# Mutational analysis of a nanobody designed against an MH1 domain

Target, an MH1 domain-containing protein from Euteleostomi: LRNMSSILPFTPPVVKRLLGWKKSQNGQEEKWCEKAVKSLVKKLKKTGQLDELEKAITTQNCNTKCVTIPRSLDGRLQVSHRKGLPHVIYCRLWRWPDLHSHHELRAIETCEYAFNLKKDEVCVNPYHYQRVETHSVHNKLLQKHTLYCSIFKLGFRVCALIRL

Starting binder, a nanobody (VHH) of 119 residues: EVQLLESGGGLVQPGGSLRLSCAASGRTFSDYIMAWFRQAPGKERELVSEIDPRGNTDYADSVKGRFTISRDNSKNTLYLQMNSLKPEDTAVYYCNANNPFPPDGGDYWGQGTLVTVSS

Here is the predicted structure of the unmutated complex.
């Protein structure tokens, strides 16, 4: 029998902590999520931004700095064999597992590297984005109510004051 | 076997119209972001338009007001209505279906259809 400790991949402690905060629900592929977090951690160690990401996620606080990665030509980030918009990937991972596209996200006004600004870097701080409804006039009223409920459920007092 | 097959390309005079179609087979793409990209000779491929599962759309600035993307999930088909065509719109147009998320994630491309706008 092979030694299990010599076969199993080592997961750095910071990656384990960040994965512990994921909002994954019904059996999403754990290995792909691990690769997405590992990829981000590797990039942010090089730029000294990893502590800020962990602060944002653990405090759930939008009054944190931008956490940025280089923007690709088409704006997409490849993780393993899949491509997606980086802010959508990490917002889905840590905030909204049922997030479908960037049309459901709006950056807070203080985010200097928001995806829609098309700078050479893109902010992937999940607390620099808020979830919005985009389909109808009726959705504007529901969106306001949804934001209020999120404030009371999640305690995002600072973000709510900025939006209200 | 998953396939995206574009059709509707051809030669058209400036100011004319074309409608591109992309028929998808081998799986349903209702949860995918569908997109049209184009690549002119000697240029990098660029996004023309995209439409998400809920029907929200984006357009490149160069085509806004002239092109309309739509999808029919019951037919697993993507469309691009191209009006007021210009010589600058000449390119191979590619259909793309993208969903990065498990379990049914993927990034699929068609082989392209040529659009030539020439006086």
């Amino acid at each position: 029998l092979r030694n299990m400790s010599s076969i199993l991949p080592f997961t750095p402690p910071v990656v384990k902590r960040l994965l512990g905060w994921k909002k994954s629900q019904n059996g999403q592929e754990e290995k792909w999520c691990e690769k997405a977090v590992k990829s981000l951690v590797k990039k942010l160690k090089k730029t000294g931004q990893l502590d800020e990401l962990e602060k944002a996620i653990t405090t759930q606080n939008c009054n944190t700095k931008c956490v940025t990665i280089p923007r690709s030509l088409d704006g997409r980030l490849q993780v393993s064999h899949r491509k997606g918009l980086p802010h959508v990937i990490y917002c889905r991972l840590w905030r909204w597992p049922d997030l479908h596209s960037h049309h459901e996200l709006r950056a807070i006004e203080t985010c200097e590297y928001a995806f829609n600004l098309k700078k050479d870097e893109v902010c992937v701080n999940p607390y620099h984005y808020q979830r919005v409804e985009t389909h109808s006039v009726h959705n504007k009223l529901l969106q306001k109510h949804t934001l209020y409920c999120s404030i009371f459920k999640l305690g995002f007092r600072v973000c709510a004051l900025i939006r209200l | 076997e998953v396939q995206l097959l574009e059709s509707g390309g051809g030669l058209v005079q400036p100011g004319g119209s074309l409608r591109l179609s992309c028929a998808a087979s081998g799986r349903t793409f209702s949860d995918y972001i569908m997109a049209w990209f184009r690549q002119a000779p000697g240029k990098e491929r660029e996004l023309v338009s995209e439409i998400d599962p809920r029907g929200n759309t984006d357009y490149a600035d160069s085509v806004k007001g002239r092109f309309t993307i739509s999808r029919d999930n019951s037919k697993n088909t993507l469309y691009l209505q191209m009006n007021s065509l210009k010589p600058e719109d000449t390119a191979v147009y590619y259909c793309n279906a993208n969903n990065p998320f498990p379990p049914d994630g993927g990034d699929y491309w068609g082989q392209g259809t040529l659009v030539t706008v020439s006086s």

Residues are numbered sequentially along each chain, without an antibody scheme. In the starting complex, the binder's CDR3 meets a largely nonpolar helical patch on the target (Trp32, Val88, Ile89 and Arg92) and the strand from Arg82 to Gly84. CDR2 faces the target's polar Ser101, His102 and His103, while framework and CDR3 residues share target Arg76. All structures and binding effects described here are computed, and none has been measured.

## 1. N56L and P102Q

Computationally, the candidate carrying N56L and P102Q binds comparably to the starting design. In CDR2, Leu56 keeps the contact of Asn56 with target His103 and replaces a hydrogen bond to target Thr134 with packing. In CDR3, Pro102 rests against target Glu29, Trp32 and Arg82, whereas Gln102 only grazes Arg82. The lost interactions appear dispensable, although opposing effects could cancel. Neither mutation is kept.

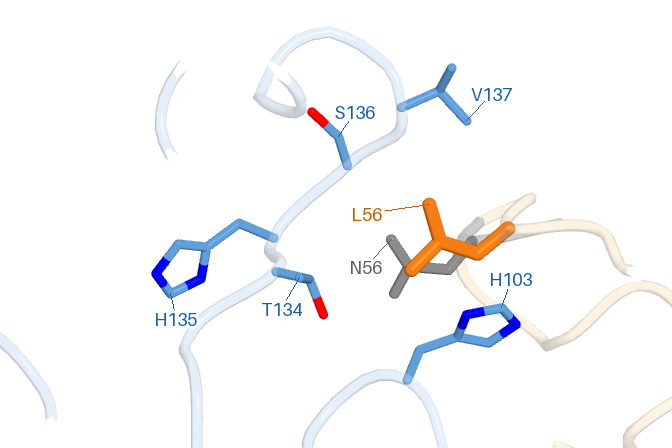
N56L is shown near target His103, Thr134 and His135, with the old side chain gray, the new one orange and target residues blue. Here and below, any dashes link polar atoms that lie close in one sampled model; the text counts only contacts that most of the models share.

## 2. R54E and N98S

Together, R54E and N98S push predicted binding far below that of the starting design. Arg54 in CDR2 originally makes a backbone hydrogen bond to target His135, and Asn98 in CDR3 lies against target Arg76 while hydrogen bonding to the backbone of target Lys83. The candidate cannot be placed reliably on the target. Serine may be too short to reach that backbone, or the charge reversal may be unfavorable, and both mutations are dropped.

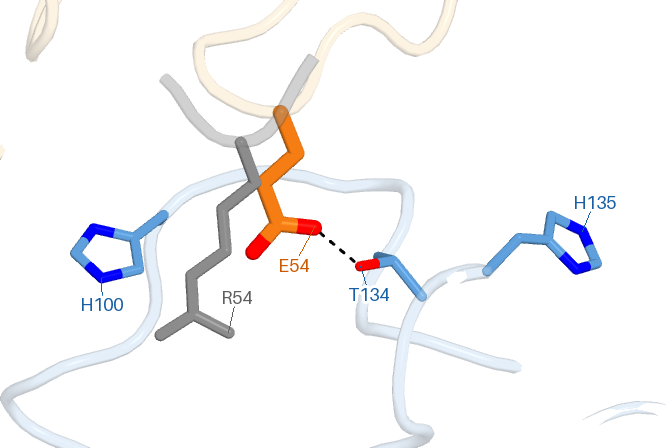
R54E is shown with target His100, Thr134 and His135.

## 3. P102W

Incorporating P102W is expected to reduce affinity sharply relative to the starting design. The compact CDR3 proline fits beside target Glu29, Trp32 and Arg82, but with tryptophan no convincing complex emerges. Since glutamine is tolerated here in candidate 1, the bulk of the indole is a likelier cause than the loss of proline. The mutation is discarded.

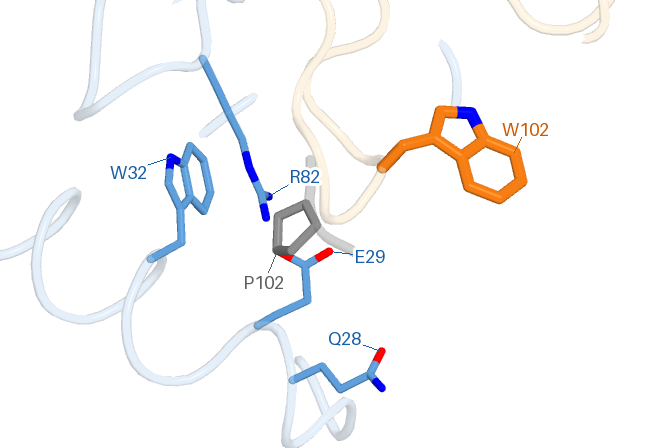
P102W is shown with target Gln28, Glu29, Trp32 and Arg82.

## 4. D52Y and P103R

The candidate carrying D52Y and P103R is computed to bind much less favorably than the starting design. Asp52 in CDR2 hydrogen bonds to target Ser101 and sits against target His103, while Pro103 in CDR3 only brushes target Arg82. The new contacts are uncertain. Tyrosine may crowd a site suited to a short polar group, and arginine may be repelled by Arg82. Neither is retained.

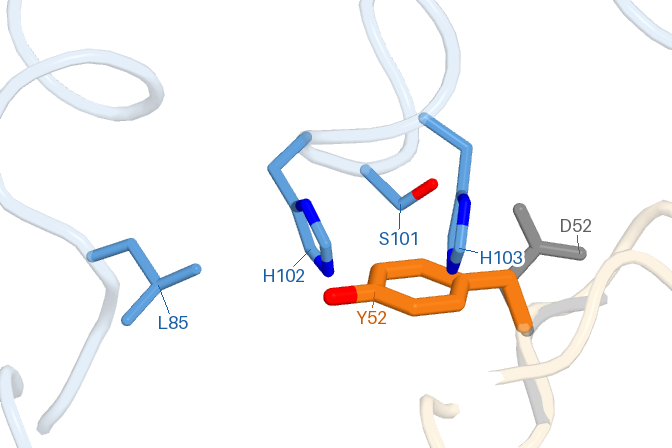
D52Y is superimposed on the earlier design's pose, beside target Ser101, His102 and His103.

## 5. N96E and P103Y

Combining N96E and P103Y in CDR3 drives modelled binding steeply downward. Asn96 normally hydrogen bonds to target Arg76, and Pro103 lies at the edge of target Arg82. Glutamate could in principle pair with arginine, yet the candidate has no well-defined binding mode. Its extra length, or the removal of a loop-stiffening proline, may be responsible. The starting design remains the best design so far.

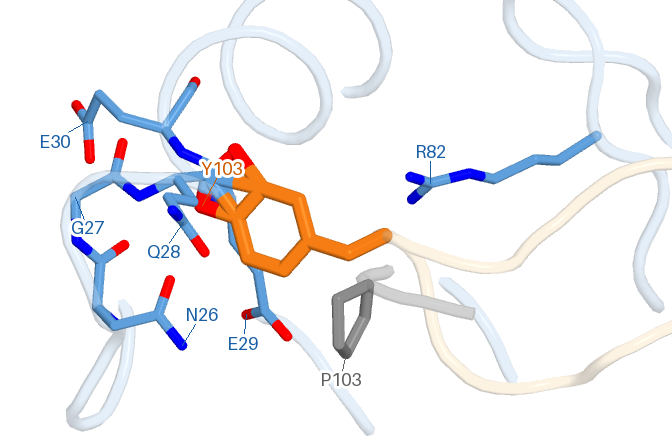
P103Y is shown with target Asn26 through Glu30 and Arg82.

## 6. A35V and P102S

Incorporating A35V and P102S is predicted to boost affinity over the starting design. In CDR1, Ala35 has no persistent partner, whereas Val35 just reaches target Arg76. Ser102 gives up the proline's packing on target Glu29 and Trp32 and only skims Arg82. Binder Asp58 also loses its hydrogen bond to target His103.

These contacts do not explain the gain. Valine may fill space within the binder, or a small residue at 102 may let CDR3 settle more comfortably. Both mutations are carried forward.

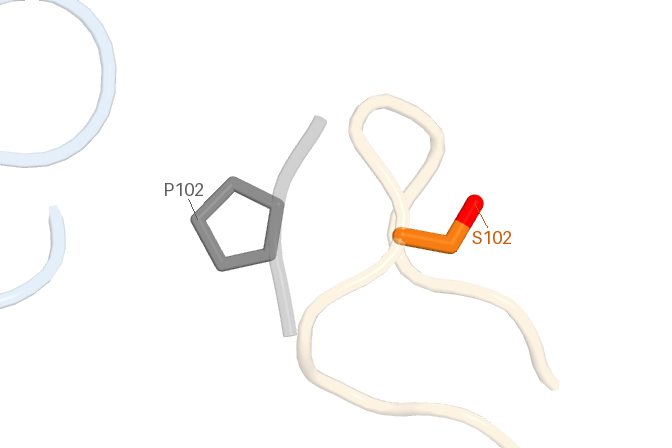
P102S is shown with the old binder overlaid on the new pose and no target residue near enough to draw.

## 7. E50S and N96T

In the calculations, the candidate carrying E50S and N96T binds far more weakly than candidate 6, the best design so far. The mutations replace Glu50 in CDR2, which hydrogen bonds to target His102, and Asn96, which does the same with target Arg76. No dependable bound arrangement is found. Both replacements are polar, but their hydroxyl groups may fall short of the original partners. Both are dropped.

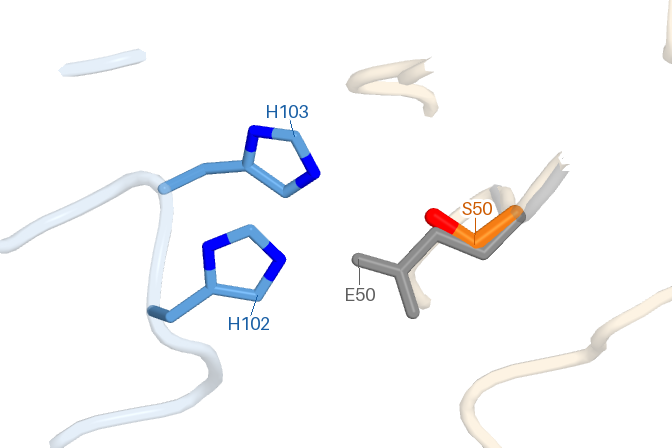
E50S is superimposed on the earlier design's pose, beside target His102 and His103.

## 8. E50L and D52V

The CDR2 pair E50L and D52V pushes predicted binding far below that of candidate 6. The original carboxylates accept hydrogen bonds from target His102 and Ser101, respectively, which leucine and valine side chains cannot do. The candidate's placement is unresolved, but the result suggests that this polar surface needs polar partners. The pair is not kept.

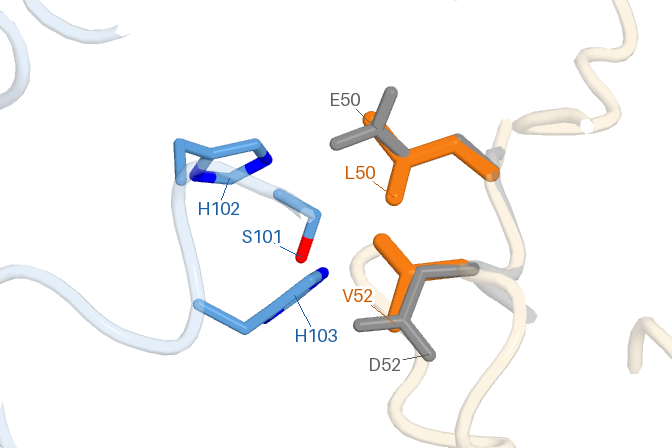
E50L and D52V are superimposed on the earlier design's pose, beside target Ser101, His102 and His103.

## 9. P53R

Incorporating P53R into candidate 6 is expected to reduce affinity greatly. Pro53 in CDR2 makes no lasting contact with the target, and the arginine variant gives no trustworthy complex, so the contacts offer no explanation. In this sequence context, proline may help orient neighbors such as binder Asp52. Candidate 6 remains the best design so far.

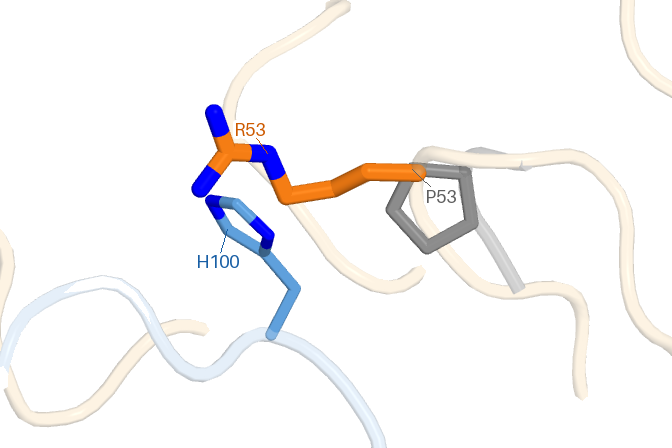
P53R is shown with target His100.

## 10. R54Y and P100L

Computationally, the candidate carrying R54Y and P100L binds much less favorably than candidate 6. There, Arg54 only grazes target His135, whereas Pro100 in CDR3 makes a backbone hydrogen bond to target Arg82 and lies along Lys83 and Gly84. Contacts cannot be assigned with confidence after the change. Pro100 has more to lose, and leucine could disturb its fit against the strand, but this pair does not isolate the cause. The candidate is set aside.

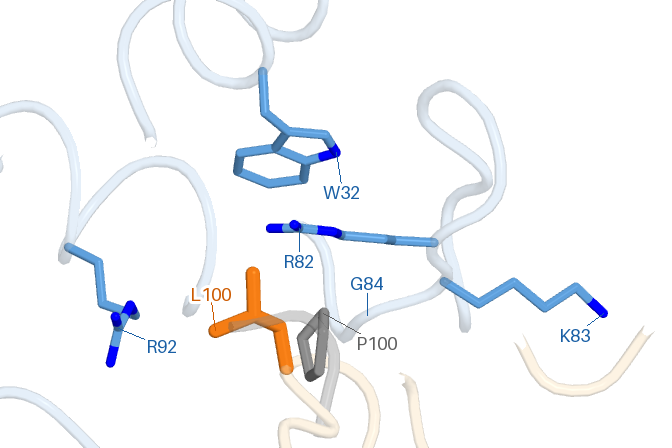
P100L is shown with target Trp32, Arg82, Lys83, Gly84 and Arg92.

## 11. F101E

On its own, F101E sends modelled binding sharply downward from candidate 6. Phe101 in CDR3 nestles against target Trp32, Ile89 and Arg92, and the glutamate variant finds no clear position on the target. Losing the ring and burying a charge among nonpolar groups probably costs more than pairing with Arg92 could return. Phenylalanine stays.

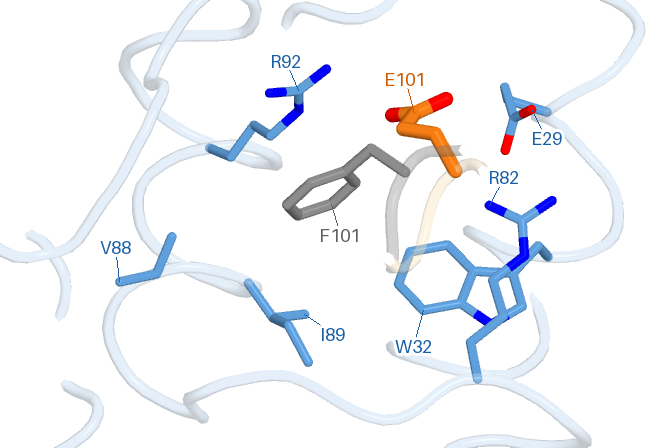
F101E is superimposed on the earlier design's pose, among target Trp32, Val88, Ile89 and Arg92.

## 12. I33T

Incorporating I33T is predicted to raise affinity above that of candidate 6. Ile33 in CDR1 leans on target Ser101, while Thr33 has no consistent target contact. Meanwhile, binder Asp58 regains its hydrogen bond to target His103. A smaller, more polar side chain may allow CDR2 to sit better against this polar stretch. I33T joins A35V and P102S in the best design so far.

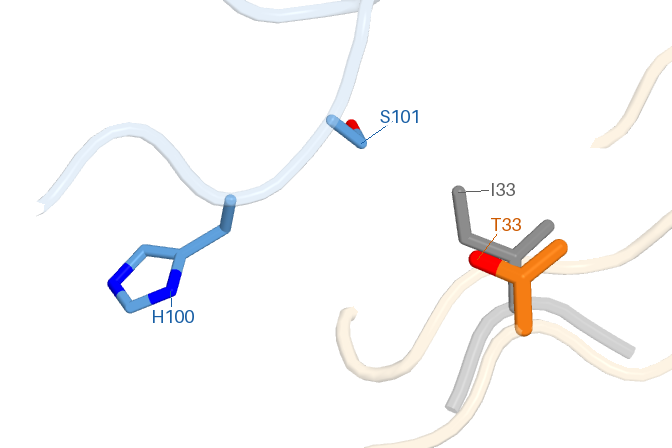
I33T is shown with target His100 and Ser101.

## 13. N96D and P100A

The candidate carrying N96D and P100A is computed to bind far more weakly than candidate 12. Beforehand, Asn96 hydrogen bonds to target Arg76 and Pro100 follows the target strand from Arg82 to Gly84; afterward, the complex is poorly defined. Alanine may leave CDR3 too flexible, and aspartate, although similar in size to asparagine, lacks its hydrogen bond donor. The effects cannot be separated, and neither mutation is kept.

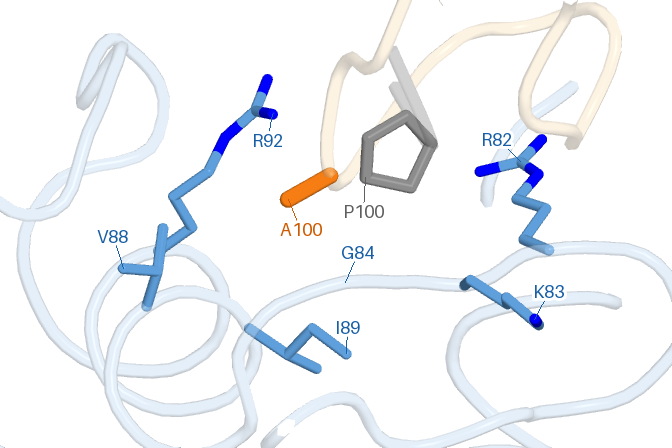
P100A is shown with target residues including Arg82, Lys83 and Gly84.

## 14. P53R and R54Y

Together, P53R and R54Y push predicted binding upward from candidate 12. Where Pro53 has no stable partner, Arg53 lies against target His100 and hydrogen bonds to it. Position 54 gives up a salt bridge with target Glu133 and packing on His135. Instead, Tyr54 covers target Ser101, Glu104 and Thr134 and hydrogen bonds to Glu104, a role suited to a broad ring with a polar tip.

Each mutation has appeared in a much poorer candidate. Arg53 may need Tyr54, Thr33 or both, since candidate 9 has neither, and the loss in candidate 10 now seems more likely to stem from P100L. Both mutations are carried forward.

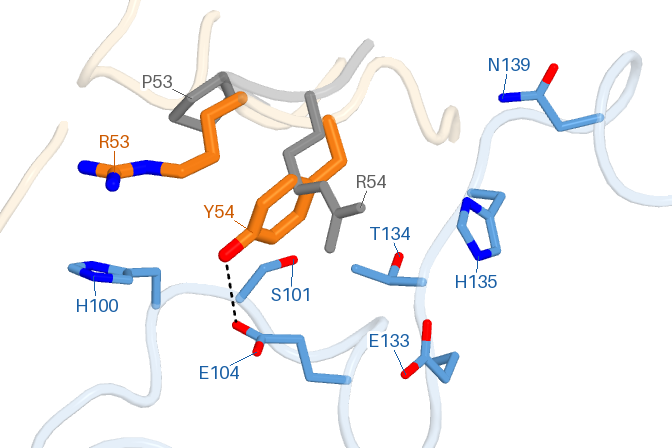
P53R and R54Y are shown with target His100, Ser101, Glu104, Glu133, Thr134 and His135.

## 15. T57S and F101H

Incorporating T57S and F101H is expected to lower affinity greatly relative to candidate 14. Thr57 in CDR2 makes only marginal contact with target His103, whereas Phe101 sits among target Trp32, Val88, Ile89 and Arg92. The candidate cannot be positioned with confidence. Histidine's smaller, more polar ring is the likelier cause, in line with F101E, although T57S may contribute. Neither is retained.

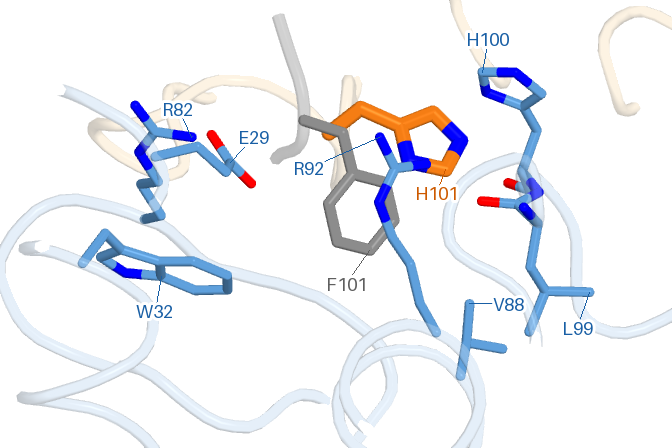
F101H is superimposed on the earlier design's pose, near target Trp32, Val88 and Arg92.

## The final design and what the target favors

Candidate 14 is the best design overall, with predicted binding far better than that of the starting design. It carries I33T, A35V, P53R, R54Y and P102S.

Final sequence: EVQLLESGGGLVQPGGSLRLSCAASGRTFSDYTMVWFRQAPGKERELVSEIDRYGNTDYADSVKGRFTISRDNSKNTLYLQMNSLKPEDTAVYYCNANNPFSPDGGDYWGQGTLVTVSS

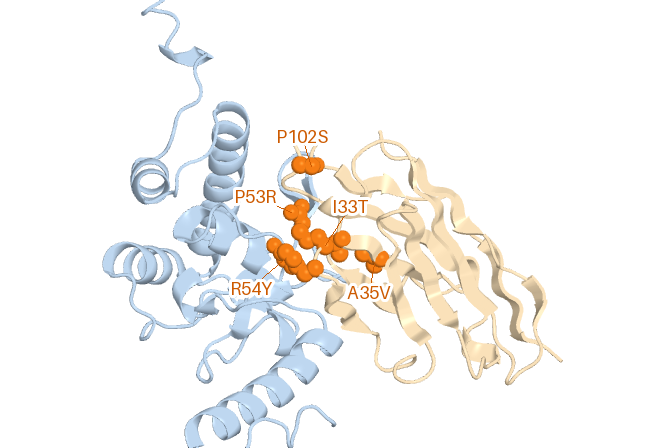
The final complex is shown with the target pale blue, the binder pale orange and side chains that differ from the start as orange spheres.

In CDR3, the predictions favor a nonpolar aromatic ring at binder position 101, facing the patch around target Trp32. They also favor Pro100 and Asn98 along the target strand, and Asn96 beside target Arg76, which further packs against binder Phe37 and forms a salt bridge with binder Asp107. In CDR2, the carboxylates of Glu50, Asp52 and Asp58 supply hydrogen bonds to the target's Ser101 to His103 segment. Of these binder positions, only 101 is tested alone; support for the others comes from paired mutations or modelled contacts.

Around this core, the predictions favor the small, polar Thr33, Val35 together with Ser102, and, in that background, Arg53 together with Tyr54 to reach target His100 and Glu104. They disfavor a negative charge at binder position 101, a bulky ring at 102, nonpolar replacement of the acidic pair at 50 and 52, and Arg53 introduced without its accompanying mutations.